The starting design is a nanobody of 118 residues whose target is a winged helix-turn-helix transcriptional regulator from an Actinomycetes bacterium.

Target: MGDPSRLRILELLRGEGELAVGDLVARLGLAQPKVSNHLACLRWCGFVASRREQRAVYYRIPDKRVVDMLGLAHALLEDNEEHVAACCRIEER

Starting nanobody: QVQLVESGGGLVQPGGSLRLSCVASGFTSDSYVDNWFRQAPGKEREFVAGVSSKYGNTYYADSVKGRFTVSRDDAKNTVYLQMNSLKPEDTGVYYCKRFDFDSGEPLWGQGTQVTVSS

In silico complex, binder last:
Amino acid sequence: MGDPSRLRILELLRGEGELAVGDLVARLGLAQPKVSNHLACLRWCGFVASRREQRAVYYRIPDKRVVDMLGLAHALLEDNEEHVAACCRIEER
Amino acid sequence: QVQLVESGGGLVQPGGSLRLSCVASGFTSDSYVDNWFRQAPGKEREFVAGVSSKYGNTYYADSVKGRFTVSRDDAKNTVYLQMNSLKPEDTGVYYCKRFDFDSGEPLWGQGTQVTVSS
């Protein structure tokens, strides 16, 4: 969960519900083996589940506590957006 | 018993605006995400925008960012898509979709036509 790409995968799945590997590859702009490795790690940890449909493998977040945790984290960042942006501008001066 | 019903499509000139609505009924989960997708003639259905339950996080395709705004009214169980600065390439059938994280099942509406033409 410390890898930005794994967080980005979870956010894509939270935003659309489920996605095929090909869609994730296209959205992330990463090589497919890298995306597949991230998905394998996330699945092993229980953060994603897969299903097969014909020739595609689809991924989703199976545990709504993961969905809720990500949603809460984003809500906290949005509530403090003005203060967070101000901190970044101070560093850029 | 669980249904999504879209409305608000129509014909509009380039640069114009439309507001789509999607009314959800019969739904009992509190852990879901609502999306708008669109499909232009001869093309695959594509993601446009999304809004999550509870905290209302929003998601946008790059092609619509800054022009479209997705929102929800939980009291009415309705999702809106405000489309501003419309372009001919925004033409297509717009679908509402809800994905329930508890069941793992998507539900699709029947679509509403949006045509951007002079």

Numbering runs sequentially along each chain, with no antibody scheme. All structures and binding outcomes here are computed, and none is measured.

The nanobody sits over target residues R14 to E18, where a helix ends in a loop. Its CDR2 reaches the target helix bearing D68 to A75, while CDR3 extends to target R60, K64 and V67. Every substitution is in the nanobody, and each mutant is built on and compared with the best design so far.

Q: V33 in CDR1 touches target G15 and E16, and K54 in CDR2 forms a salt bridge with target D68. What does V33->Y/K54->S do?

A: It is predicted to be strongly deleterious, with no reliable bound structure. Tyrosine may crowd the target backbone, and serine cannot keep the salt bridge. Either could be responsible.

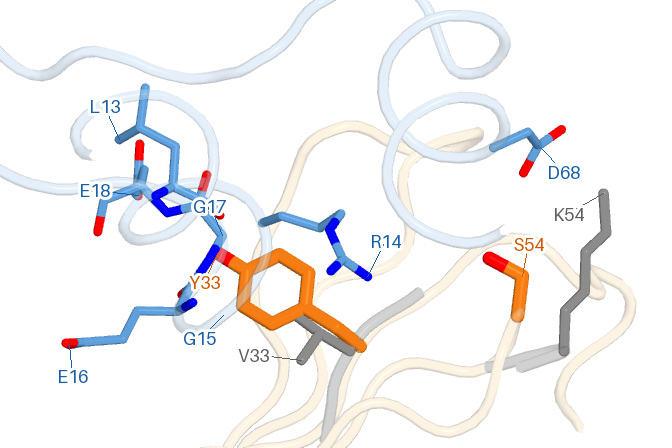
V33->Y/K54->S overlaid on the earlier pose near target G15, E16 and D68, with old side chains gray, new ones orange and target residues blue. Only one of the repeated predictions is pictured each time, with dashes for its possible hydrogen bonds; the text goes by what most predictions agree on, which may be fewer bonds.

Q: G50 in CDR2 has no steady target contact, and G104 in CDR3 only grazes target R60. How does G50->I/G104->S fare?

A: The pair is predicted to be strongly deleterious, and the model cannot place the nanobody with confidence. The glycines' sparse contacts do not explain this, though isoleucine may lack room.

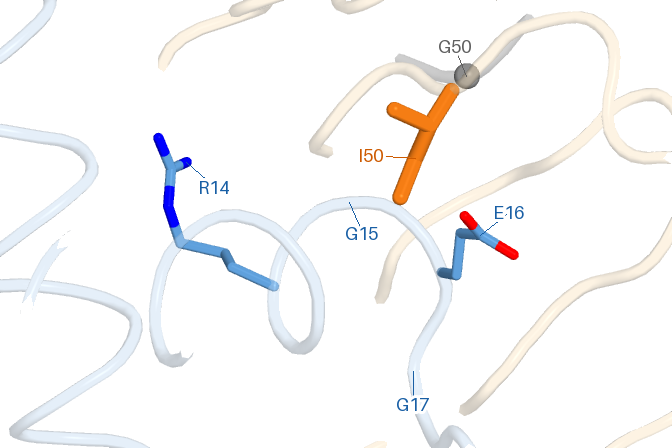
G50->I superposed on the earlier pose beside target R14 to G17.

Q: N57 in CDR2 hydrogen-bonds to target R14 and touches H74. F101 in CDR3 rests against target R14, G17 and V67. What follows from N57->L/F101->Y?

A: This mutant is predicted to be deleterious, and its binding mode is uncertain. Leucine cannot make asparagine's hydrogen bond, and tyrosine adds a hydroxyl to a contacting ring. The mutant does not separate these effects.

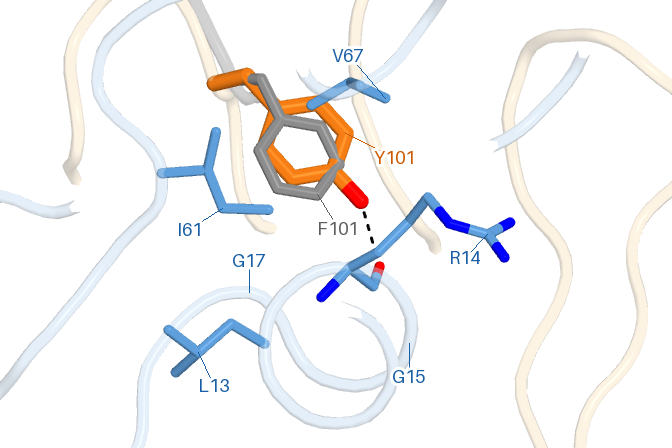
F101->Y among target R14, G17 and V67.

Q: S31 in CDR1 lies against target K64. What is the effect of S31->T?

A: The substitution is predicted to be beneficial, and it is carried forward. T31 keeps the contact with target K64 and also reaches V67. Its extra methyl group probably adds nonpolar packing while the hydroxyl is retained.

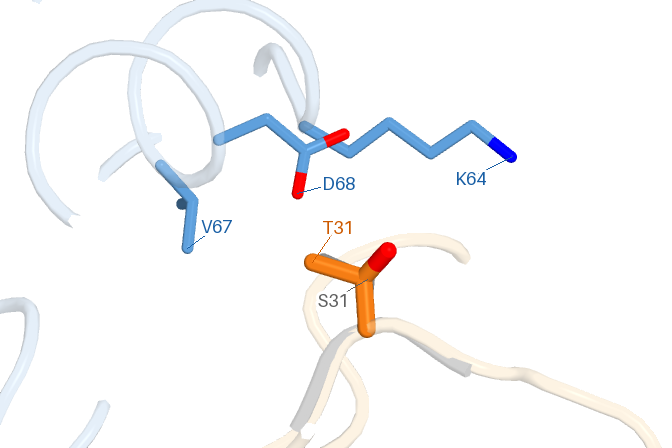
S31->T beside target K64, V67 and D68.

Q: N57 now hydrogen-bonds to target R14 and H74, while F101 still meets target R14, G17 and V67. What about N57->G/F101->E?

A: A strongly deleterious effect is predicted, without a dependable pose. Glycine gives up the side-chain hydrogen bonds, and glutamate puts a charge by the target's nonpolar V67. Both plausibly cost something.

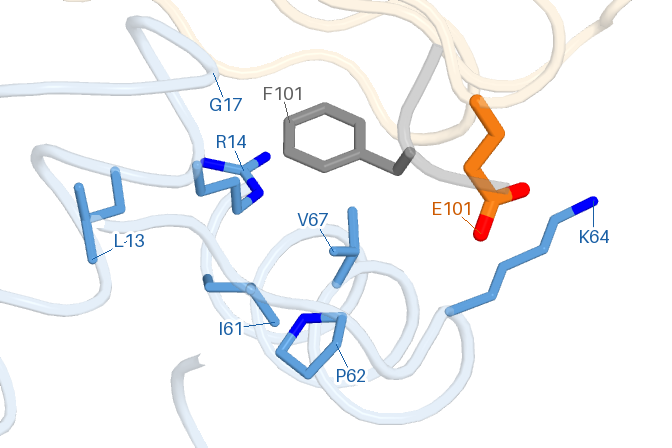
F101->E near target R14, K64 and V67.

Q: F99 in CDR3 lies against target G17, E18 and R60, next to F101 on target R14, G17 and V67. How does F99->Y/F101->Y compare?

A: Adding both hydroxyls is predicted to be deleterious, and the pose becomes uncertain. They may be awkward to fit so close to the target loop, but neither can be blamed individually.

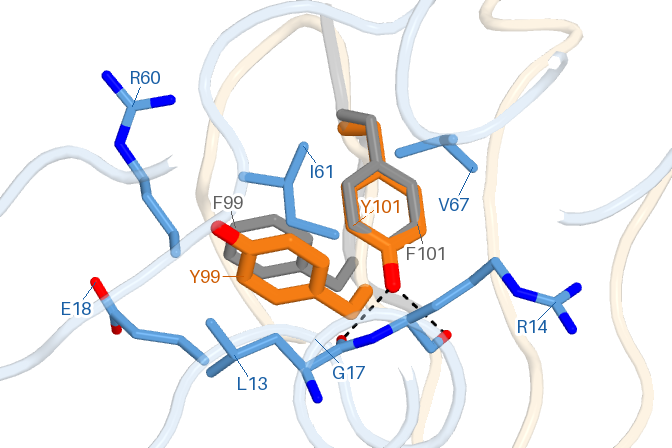
F99->Y/F101->Y around target R14, G17, E18 and R60.

Q: What does F101->H do to the ring that contacts target R14, G17 and V67?

A: It is predicted to be neutral and is not kept. H101 still touches target R14 and V67, hydrogen-bonds to the R14 backbone, and uses its own backbone to bond to R60. However, the G17 contact goes, as does the salt bridge from nanobody D102 to target K64. Gains and losses seem to cancel.

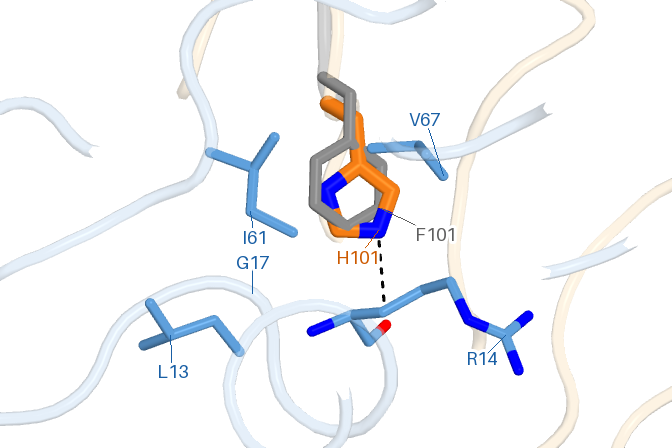
F101->H with target R14, G17 and V67.

Q: F99 covers target G17, E18 and R60. What happens with F99->R?

A: This single change is predicted to be strongly deleterious, leaving no trustworthy pose. Arginine might have paired with target E18, but it also brings positive charge near R60. Removing the aromatic ring probably costs packing too.

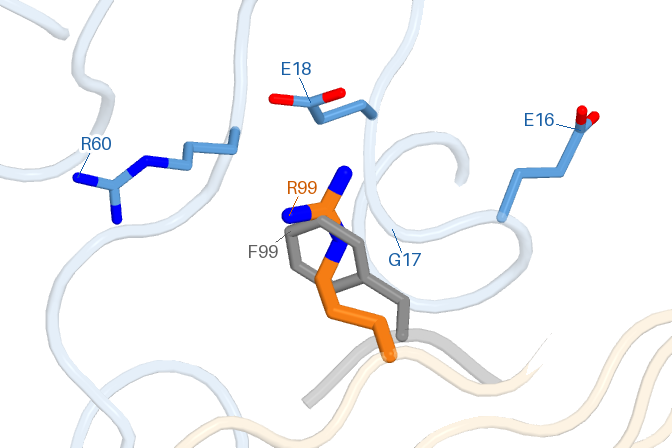
F99->R overlaid on the earlier pose by target G17, E18 and R60.

Q: Y55 in CDR2 lies along target G71, L72 and A75, and G104 brushes target E18 and R60. How does Y55->P/G104->L turn out?

A: The mutant is predicted to be neutral, so the best design so far stands. P55 keeps only G71 of its helix patch, while L104 reaches target P62. Target R14 gains hydrogen bonds from nanobody S52 and the backbones of K54 and P55, plus contact with V33, but loses its packing with N57. A rearranged CDR2 may offset the missing ring.

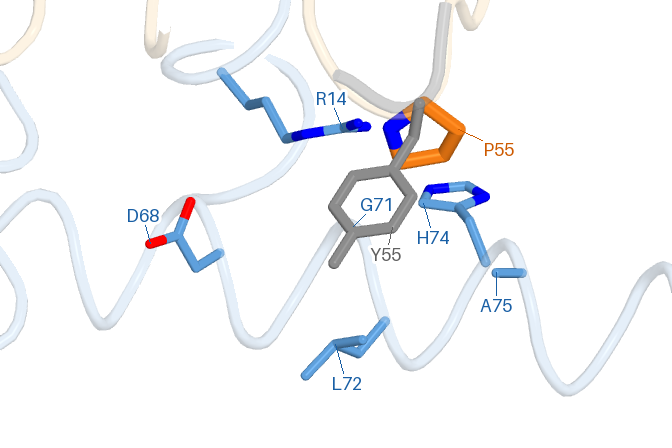
Y55->P near target R14, G71, L72 and A75.

Q: N35 in CDR1 hydrogen-bonds to the backbone of target G15, and F101 touches target R14, G17 and V67. What comes of N35->D/F101->H?

A: Together they are predicted to be strongly deleterious, with no settled pose. Since F101->H alone is neutral, N35->D is the likely cause. Aspartate cannot donate a hydrogen bond to a backbone carbonyl, and it adds negative charge near target E16.

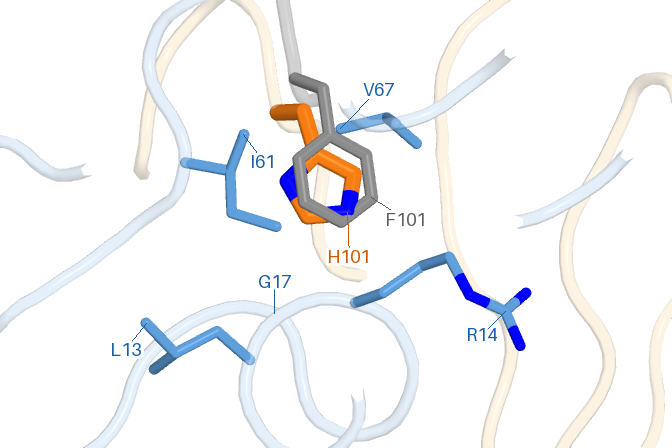
F101->H beside target L13, R14 and V67.

Q: Y55 contacts target G71, L72 and A75, and F99 contacts target G17, E18 and R60. What is the result of Y55->L/F99->L?

A: The prediction is strongly deleterious, and no convincing complex emerges. Leucine is hydrophobic but lacks a broad, flat face, which may matter at one or both sites.

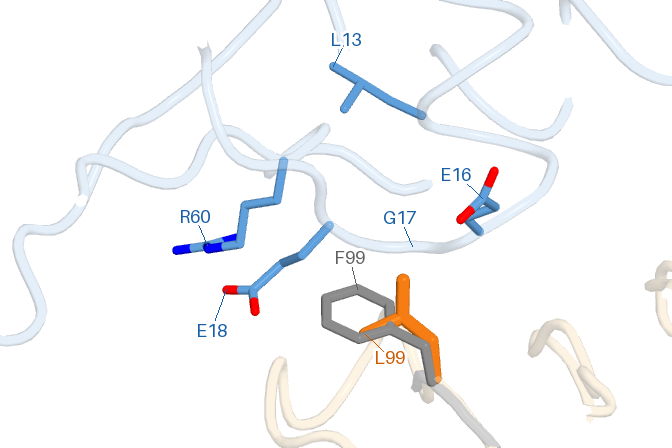
F99->L set onto the earlier pose near target G17, E18 and R60.

Q: T31 touches target K64 and V67, while F99 and F101 flank target G17. What does T31->I/F99->R/F101->L do?

A: It is predicted to be strongly deleterious, again without a reliable pose. F99->R does comparable harm alone, so little can be learned about the other two substitutions.

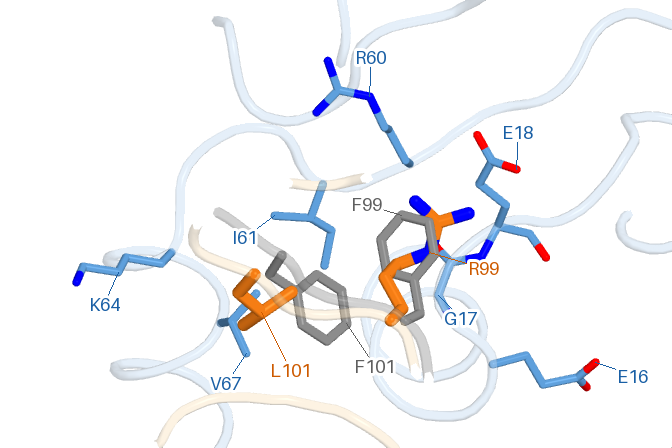
F99->R/F101->L overlaid on the earlier pose near target G17, R60 and V67.

Q: F101 sits against target R14, G17 and V67. How does F101->Y behave alone?

A: Tyrosine here is predicted to be deleterious. It keeps those contacts and adds hydrogen bonds to the backbone of target L13, R14 and G17, so the contacts do not explain the loss. Burying the hydroxyl may cost more than the bonds return. This substitution could also account for the two earlier mutants containing it.

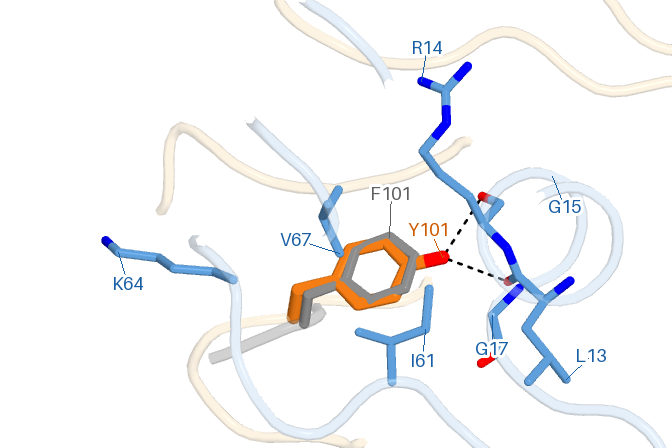
F101->Y next to target L13, R14, G17 and V67.

Q: Y55 rests on target G71, L72 and A75, F99 meets target G17, E18 and R60, and G104 skims the last two. What about Y55->Q/F99->P/G104->V?

A: The combination is predicted to be strongly deleterious, and its placement is unresolved. Two aromatic surfaces disappear, and proline and valine may distort CDR3. No single cause is isolated.

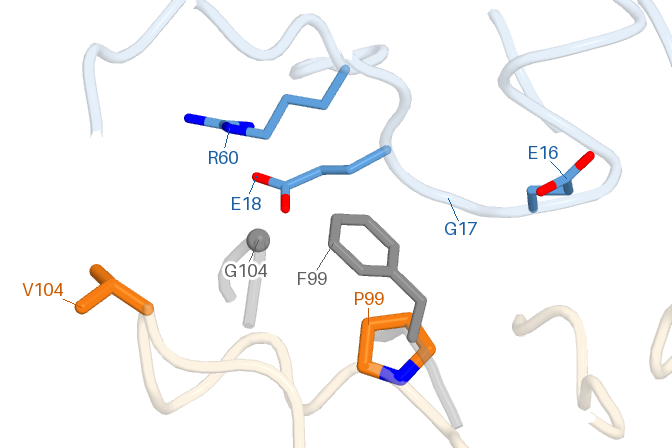
F99->P/G104->V superposed on the earlier pose by target E18 and R60.

Q: K54 pairs with target D68, and F101 lies against target R14, G17 and V67. How does K54->Y/F101->E fare?

A: These substitutions are predicted to be strongly deleterious, with no credible pose. The salt bridge cannot survive, and a charge replaces a nonpolar ring. Each change echoes an earlier unfavorable mutant, but neither is tested alone.

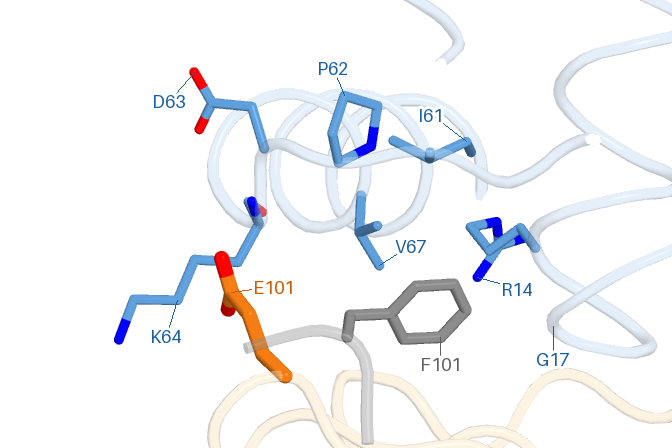
F101->E overlaid on the earlier pose near target R14, K64 and V67.

Q: Y55 lines target G71, L72 and A75, and F99 lines target G17, E18 and R60. What follows from Y55->F/F99->W?

A: The pair is predicted to be beneficial and joins T31 in the best design so far. Both new rings touch the same target residues as before. Phenylalanine may better match the nonpolar helix patch, and tryptophan may cover the loop and R60 more fully. The credit cannot be divided.

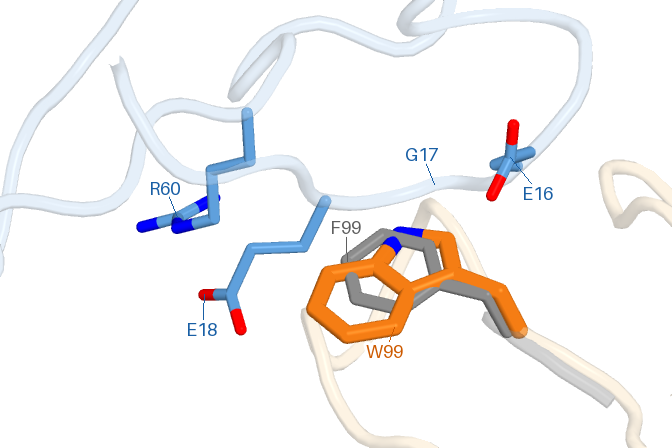
F99->W against target G17, E18 and R60.

Q: In CDR2, S52 grazes target R14, and Y59 hydrogen-bonds to R14 and touches G15. K97 in CDR3 bonds to the backbone of target E16. What does S52->N/Y59->F/K97->R do?

A: This mutant is predicted to be beneficial, and all three substitutions are kept. N52 hydrogen-bonds to both the backbone and side chain of target R14. F59 loses the hydroxyl's bond but lies against target R14 and G15, and R97 keeps the bond to E16. A closer fit around R14 is a plausible reason, though no substitution is isolated.

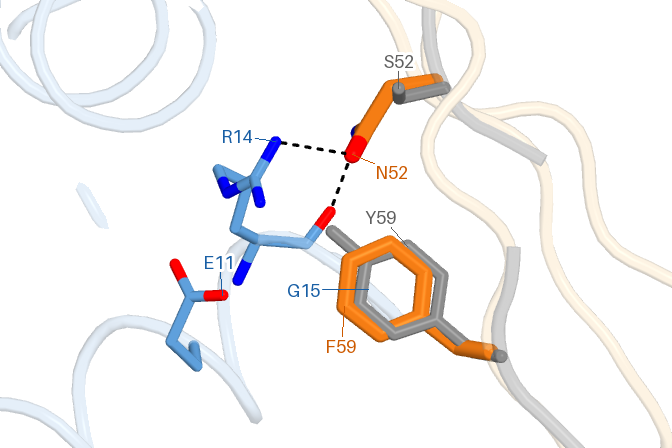
S52->N/Y59->F around target E11, R14 and G15.

Q: F59 rests against target R14 and G15, and G104 just reaches target R60. What is the effect of F59->S/G104->W?

A: It is predicted to be strongly deleterious. W104 contacts target A49 and R60, but S59 only skims G15, and nanobody N52 loses a hydrogen bond to target R14. Removing the ring probably loosens the fit around R14, although the bulky tryptophan may contribute.

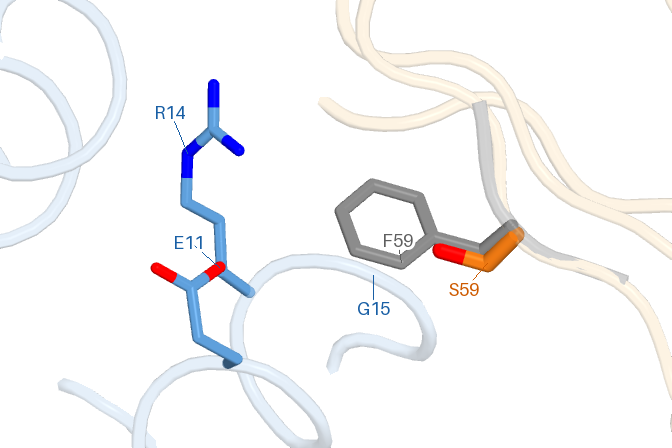
F59->S near target E11, R14 and G15.

The best design overall carries S31->T/S52->N/Y55->F/Y59->F/K97->R/F99->W. Its predicted binding is far better than the starting design's, and the modelled interface is moderately confident.

Final nanobody: QVQLVESGGGLVQPGGSLRLSCVASGFTSDTYVDNWFRQAPGKEREFVAGVNSKFGNTFYADSVKGRFTVSRDDAKNTVYLQMNSLKPEDTGVYYCRRWDFDSGEPLWGQGTQVTVSS

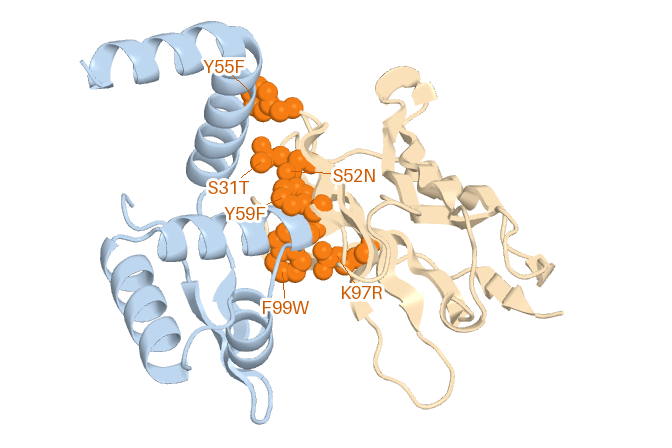
The whole final complex, with the target pale blue, the nanobody pale orange and the side chains that differ from the start as orange spheres.

The predictions favor a binder that surrounds target R14 to E18 with aromatic rings and hydrogen bonds. On the nanobody, W99 covers target G17, E18 and R60, F101 covers R14, G17 and V67, and F59 lies on R14 and G15. Histidine is tolerated at position 101. Nanobody N52 and N57 bond to target R14, while N35 and R97 bond to the backbone of G15 and E16.

Along the target's neighboring helix, the favored design places small T31 against K64 and V67, and nonpolar F55 on G71, L72 and A75. Its charges are complementary, with nanobody K54 facing target D68, and nanobody D30 and D102 facing target K64.

The clearest things to avoid are arginine at nanobody position 99 and tyrosine at 101, each predicted to be deleterious alone, followed by aspartate at 35. On evidence from combined substitutions only, the predictions also disfavor glutamate at 101, bulky side chains at 33 or 50, and removing K54, N57 or the ring at 59.